Scientist: The target is DNA topoisomerase IV from an unclassified Flavobacteriaceae, possibly just one domain of it.

Target sequence: MRLFFRFVLVFILFTACYTTERNCKPFQTGSYSFYTVVDGDTLSSRFVRNDSIEIDYFFATPDTANIRWVSDCECIVTKRNPLTFQEAKAVQMKILSTFEDGYIFEYNLVGDRSNVQRGRVKREME

Starting minibinder sequence: SLRRLIRRMIRVLERIIRELRRSGRRNSAYNIALRLLGRFRELLGRDEISLEEFRRLYRVLMRFLGLFGRRYRYEASDLEREYRRVVREEERRR

Predicted complex (target, then binder):
Amino acid sequence: MRLFFRFVLVFILFTACYTTERNCKPFQTGSYSFYTVVDGDTLSSRFVRNDSIEIDYFFATPDTANIRWVSDCECIVTKRNPLTFQEAKAVQMKILSTFEDGYIFEYNLVGDRSNVQRGRVKREME
Amino acid sequence: SLRRLIRRMIRVLERIIRELRRSGRRNSAYNIALRLLGRFRELLGRDEISLEEFRRLYRVLMRFLGLFGRRYRYEASDLEREYRRVVREEERRR
């Protein structure tokens, strides 16, 4: 009996290591902060997301983009009311890893994987 | 060319500074943008530009642009493509 429980316990721990699937759906909506250190200063940017839009509040005029989820962990982001041809280009965002308090993402222009950029965000309470 | 790329980076910073002024946001980001602008202008004014110094300054600019989220995402990605081409070109020349 004791050997059986020890074997089952080891097996359970082993299967937990194999179940590393991303849980992206909770991060498709909510309020988030991106933090970075530039030239010794810590800077932050806040954004919110719902099913169809994402709003960035770094500048006084909020910057709105349309969001279309193509899978649980991947969406296409297009700026609403772009000012230039470059701004009109679609961006692919992919959630790479999830944690209880946030996720790691990557962005690239749709169809162009040569310039992938990555970042980390934290979920804001509220 | 390297000088053309630096001029492009200066124009990006000038646009960010205008947006921050218009927003009334004279915060740490505004001061960093002014500092970076000055550093790129100084680099551009040299007779010979250190590639290592340019690489370091470019990395600071990319981290700074990351603050703005998707607003500058396309610009940052396109700058990265041009940066890689220009640096490769300069390494062969030197």
């Amino acid at each position: 009996m004791r050997l059986f429980f020890r074997f089952v316990l080891v097996f359970i721990l082993f299967t937990a290591c194999y179940t590393t699937e991303r849980n992206c759906k909770p991060f498709q909506t909510g309020s988030y902060s991106f933090y970075t250190v530039v030239d010794g200063d810590t800077l932050s940017s806040r954004f919110v997301r719902n099913d169809s839009i994402e709003i960035d509040y770094f500048f006084a005029t909020p910057d709105t983009a349309n969001i279309r989820w193509v899978s649980d962990c991947e969406c296409i982001v297009t700026k609403r009311n772009p000012l230039t041809f470059q701004e009109a280009k679609a961006v692919q965002m992919k959630i790479l890893s999830t944690f209880e308090d946030g996720y790691i993402f990557e962005y690239n222009l749709v169809g162009d994987r040569s310039n992938v950029q990555r970042g980390r965000v934290k979920r804001e309470m509220e | 060319s390297l000088r053309r790329l630096i001029r492009r980076m200066i124009r990006v910073l000038e646009r960010i500074i205008r947006e921050l002024r218009r927003s009334g946001r004279r915060n740490s980001a505004y001061n960093i943008a002014l500092r970076l602008l000055g550093r790129f202008r100084e680099l551009l004014g040299r007779d010979e530009i250190s590639l290592e110094e340019f690489r370091r300054l470019y990395r600071v600019l990319m981290r700074f642009l990351g603050l703005f989220g998707r607003r500058y995402r396309y610009e940052a990605s396109d700058l990265e493509r041009e940066y890689r081409r220009v640096v490769r070109e300069e390494e062969r020349r030197r």

Colleague: All the structures and binding effects here are computed by a prediction model, not measured in a laboratory.

Scientist: What happens with R to F at position 63, in the binder's third helix?

Colleague: That candidate is predicted to bind more weakly, so the starting design remains our template, the best so far. The arginine only grazes the target's T36 and V37. A rigid ring may fit poorly there, but the model cannot place the candidate reliably enough to tell.

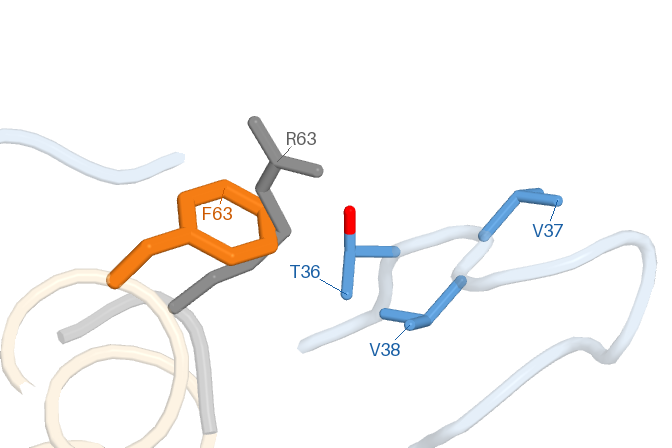
R to F at position 63 near target T36, V37 and V38, with the old side chain gray, the new one orange and target residues blue. The close-ups each come from a single predicted structure, whose polar contacts are dashed; the text goes by what most predictions agree on, which may be fewer bonds.

Scientist: And F to L at position 64, with R to Y at position 84?

Colleague: Weaker binding is predicted, again with an uncertain pose. In the template, F64 rests on the target's L43, and R84, in helix 4, hydrogen-bonds to the backbone of target S114. Either change could be responsible.

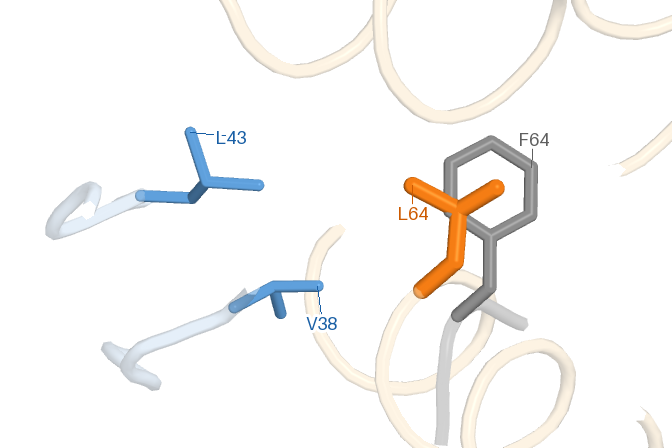
F to L at position 64, with target V38 and L43.

Scientist: How about A to N at position 29, R to W at position 71 and Y to L at position 74?

Colleague: Predicted binding is about the same, so the template stays. The binder's loop residue 71 leaves target F59 and sheds a like-charge encounter with K79, lying instead along V77, T78 and K79. Binder L74 keeps target L109 and trades Q86 and K89 for V91. Meanwhile, binder positions 29, 67 and 68 lose target F58, so gains and losses may cancel.

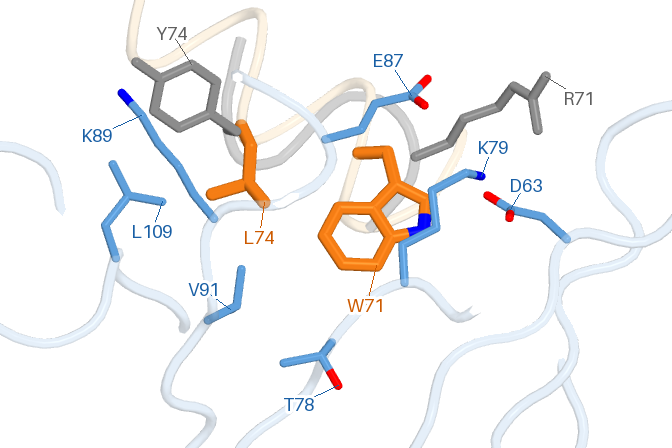
R to W at position 71 and Y to L at position 74, with target residues including T78, K79, V91 and L109.

Scientist: What of E to S at position 19, S to V at position 23 and S to F at position 28?

Colleague: Together they are predicted to bind more weakly. The template's first helix leans on a target loop, E19 against F59 and S23 against A60, while binder S28 just brushes target L43. With no trustworthy pose for the candidate, I can't say which mutation matters.

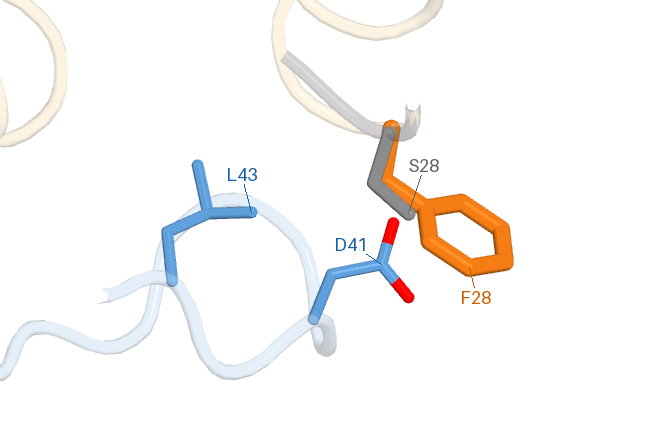
S to F at position 28, laid onto the template's pose, with target D41 and L43.

Scientist: Suppose we pair E to V at position 19 with F to R at position 68.

Colleague: The prediction is weaker binding, with no dependable placement. Binder F68 normally sits against the target's F58 and F59, and E19 also touches F59. Putting a charge against those rings is plausibly costly, though that mutation isn't isolated.

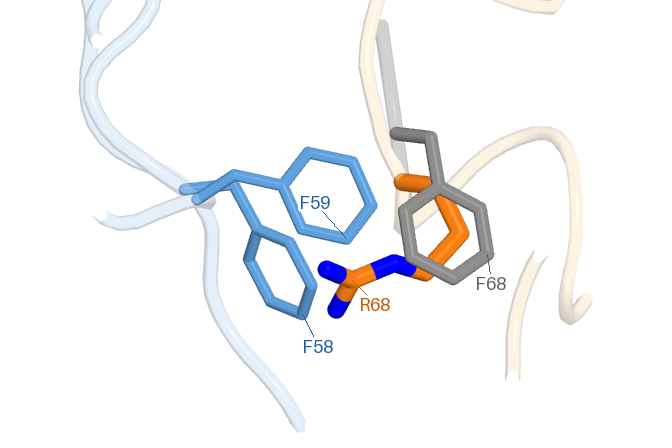
F to R at position 68, laid onto the template's pose, with target F58 and F59.

Scientist: What about E to V at position 80, in helix 4?

Colleague: It is predicted to bind about as tightly as the template, which stays. Both side chains lie against the target's N115, suggesting that this contact doesn't need a charge.

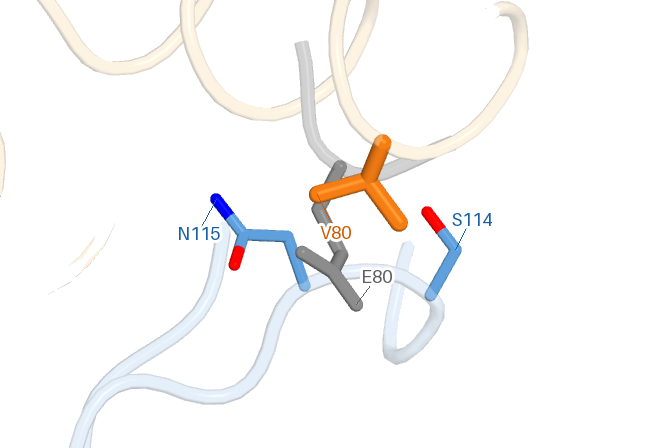
E to V at position 80, with target S114 and N115.

Scientist: And L to F at position 67, in helix 3?

Colleague: This candidate is predicted to bind far more tightly and becomes the template. The leucine covers the target's T36, L43, S44, S45 and F58. Phenylalanine keeps them all and also reaches F34, although a backbone hydrogen bond to S45 goes. The larger ring probably fills this patch of strand surface more completely. Elsewhere, binder V60 meets target D39, and binder G66 gains a backbone hydrogen bond to target Q117.

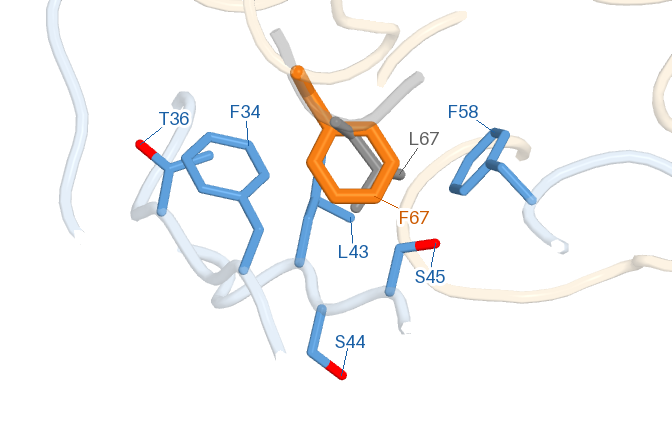
L to F at position 67, with target F34, T36, L43, S44, S45 and F58.

Scientist: From there, what do F to G at position 67, E to D at position 80 and R to Q at position 81 do?

Colleague: They are predicted to make it bind more weakly. Glycine has no side chain, so it hardly touches the patch that binder F67 covers. Binder D80 rests on target N115, but Q81 loses the arginine's salt bridge to target D112. I suspect the missing ring, though the lost charge may contribute.

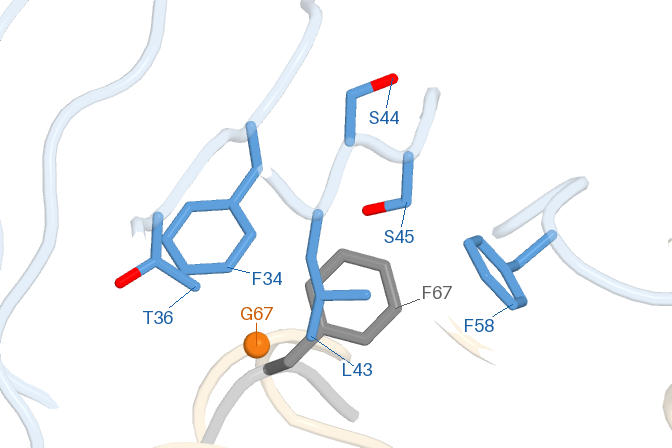
F to G at position 67, with target F34, T36, L43, S44, S45 and F58.

Scientist: What about R to E at position 70, in the loop after helix 3?

Colleague: The model predicts that it binds far more weakly, and finds no convincing pose. In the template, R70 forms salt bridges with the target's E54, D56 and D63 and hydrogen-bonds to the D63 backbone. Glutamate would bring a negative charge to that acidic cluster, probably turning attraction into repulsion.

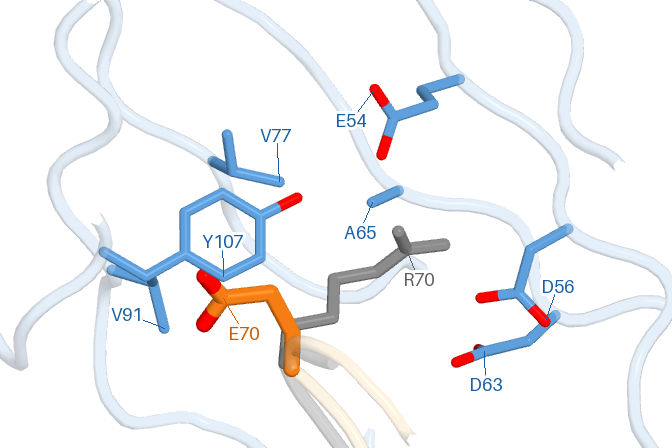
R to E at position 70, laid onto the template's pose, with target residues including E54, D56 and D63.

Scientist: How does A to V at position 29, in helix 2, fare?

Colleague: It is predicted to bind more weakly. The alanine skims the target's L43 and F58, whereas valine presses on L43. Those contacts don't explain the decline.

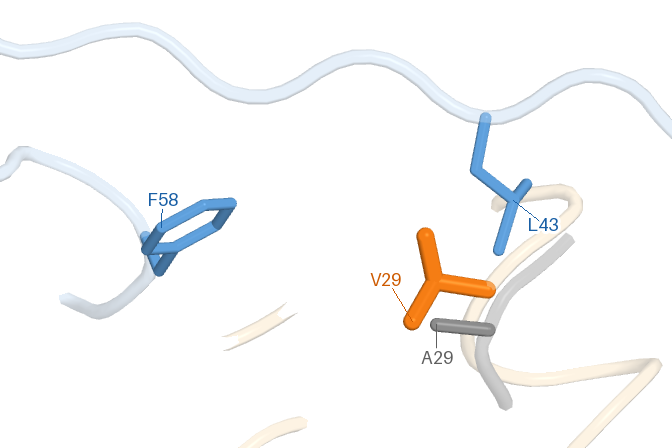
A to V at position 29, with target L43 and F58.

Scientist: And A to M at position 29, with R to N at position 63?

Colleague: Predicted binding is weaker here too. Binder M29 settles against target L43, as valine does. Binder N63 keeps little of the arginine's contact with target V38, and binder R73 loses target L109. The mutations' effects can't be separated.

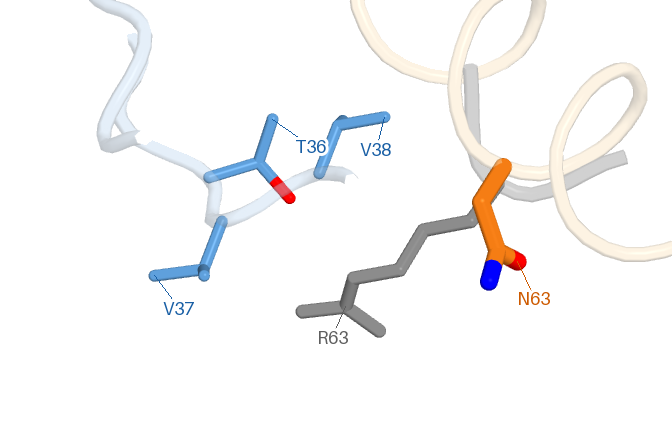
R to N at position 63, with target T36, V37 and V38.

Scientist: What does R to I at position 84 do alone?

Colleague: The candidate is expected to bind more weakly. Isoleucine's side chain cannot hydrogen-bond to the backbone of target S114 and finds no lasting contact. Binder Y74 also loses target L109 while other contacts appear, so wider shifts could matter as much as the missing bond.

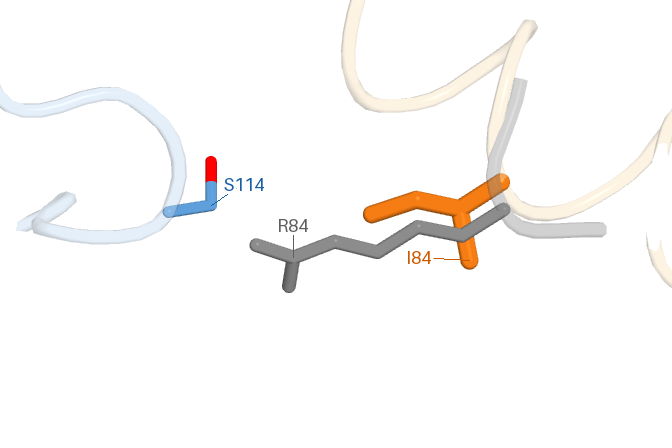
R to I at position 84, with target S114.

Scientist: How about L to Y at position 20, with R to I at position 73?

Colleague: This pair is predicted to bind more tightly and is carried into the template. Binder Y20 keeps target F59 and hydrogen-bonds to the F58 backbone, which leucine's side chain cannot do. Binder I73 gives up hydrogen bonds to target N115 and Q117 but lies against V91, Y107, N108 and L109, a largely nonpolar surface that should suit it. Binder R71 also gains a salt bridge to target D56 and a hydrogen bond to the T61 backbone. Neither mutation can take sole credit.

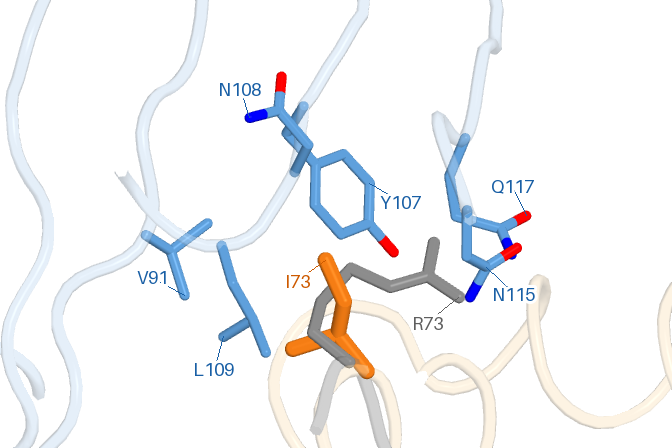
R to I at position 73, with target V91, Y107, N108, L109, N115 and Q117.

Scientist: And E to N at position 19, M to L at position 62 and R to P at position 71?

Colleague: Weaker binding is the prediction. Contacts at binder positions 19 and 62 hardly change, but P71 loses the arginine's hold on target D56, F59 and T61. Binder R70 also loses its salt bridge to target E54. Since tryptophan at 71 is tolerated in an earlier combination, proline's constraint on the loop may matter alongside the lost charge.

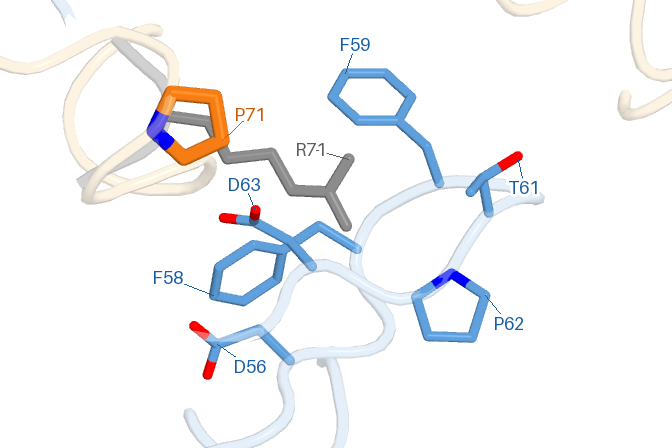
R to P at position 71, with target residues including D56, F59, T61 and D63.

Scientist: What about R to Q at position 84?

Colleague: Predicted binding is essentially unchanged, and we keep the template. By now the arginine only brushes target S114, so there seems little to lose when glutamine makes no persistent contact.

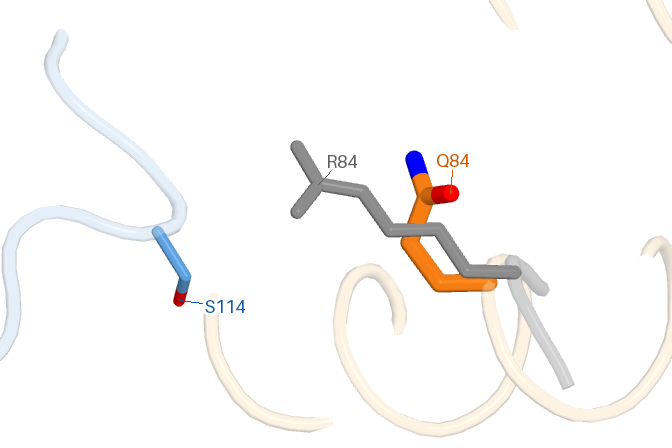
R to Q at position 84, with target S114.

Scientist: What comes of R to I at position 25, I to L at position 32 and R to A at position 63?

Colleague: That candidate is predicted to bind more tightly and takes over as the template. In the binder's first loop, I25 packs against the target's F59 instead of hydrogen-bonding to its backbone. Binder L32 retains target V38 and L43, and A63 still touches V38. Binder S23 and R35 gain hydrogen bonds to the backbone of target A60 and D39, respectively. Nonpolar side chains may fit these surfaces better, but the individual contributions are unknown.

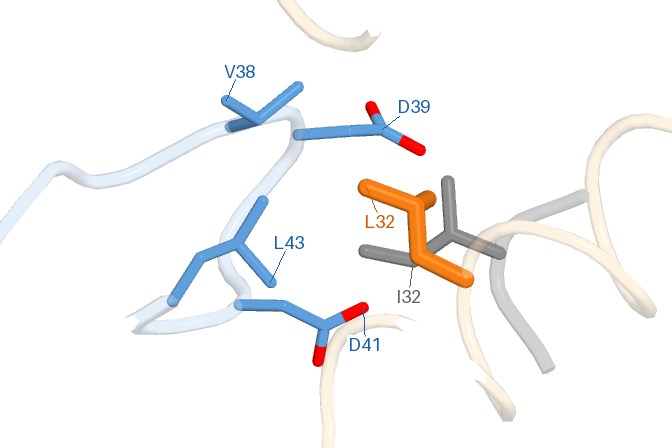
I to L at position 32, with target V38, D39, D41 and L43.

Scientist: And Y to W at position 74, in helix 4?

Colleague: It is predicted to bind about equally well, so tyrosine stays. Tryptophan keeps the target's Q86, K89 and L109 but loses the hydrogen bonds to the E87 and K89 backbone. Those bonds appear dispensable, or the larger ring compensates.

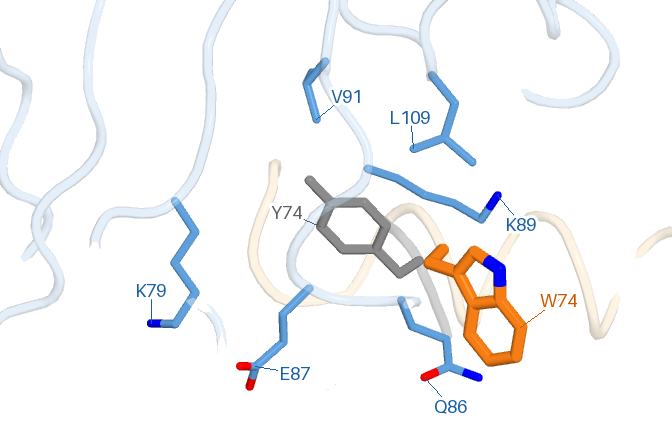
Y to W at position 74, with target residues including Q86, E87, K89 and L109.

Scientist: How about L to E at position 32?

Colleague: The model has it binding more weakly. Glutamate keeps target V38 but loses L43 and sits near the acidic D39 and D41, which probably repel it. Binder R35 also loses its hydrogen bond to the D39 backbone.

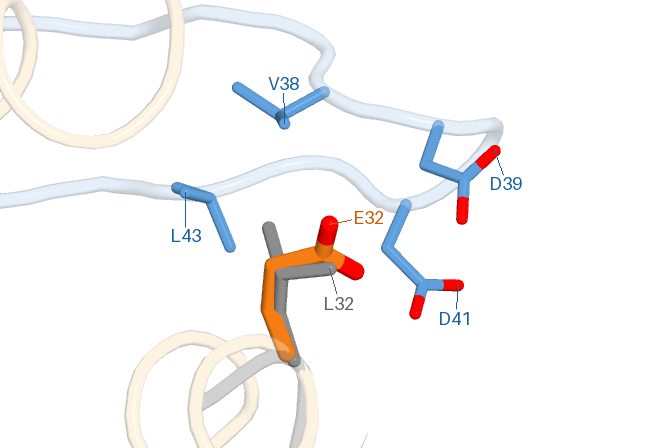
L to E at position 32, with target V38, D39, D41 and L43.

Scientist: Which design is best overall?

Colleague: The template carrying Y20, I25, L32, A63, F67 and I73. It is predicted to bind far more tightly than the starting design, with a confidently modelled interface.

Final sequence: SLRRLIRRMIRVLERIIREYRRSGIRNSAYNLALRLLGRFRELLGRDEISLEEFRRLYRVLMAFLGFFGRRYIYEASDLEREYRRVVREEERRR

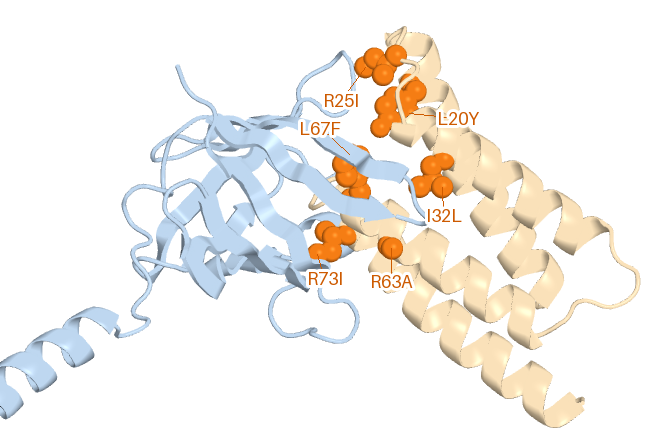
The final complex, with the target pale blue, the binder pale orange and side chains that differ from the start as orange spheres.

Scientist: So what does this target want from a binder?

Colleague: The predictions most clearly favor phenylalanine at binder position 67, over the target's F34, L43 and F58, and arginine at 70, facing its E54, D56 and D63.

With less direct evidence, they favor nonpolar side chains at binder positions 32 and 63 against target V38, at 64 against L43, and at 73 against V91, Y107 and L109. The target's F59 is surrounded by binder Y20, I25 and F68, while binder R35 and R39 pair with target D39, and R71 with D56. Binder position 80 accepts valine, and 74 accepts either tyrosine or tryptophan.

They disfavor acidic residues at binder positions 32 and 70, phenylalanine at 63, valine at 29 and isoleucine at 84. Glycine at 67, arginine at 68 and proline at 71 also look best avoided, though each appears only alongside other mutations.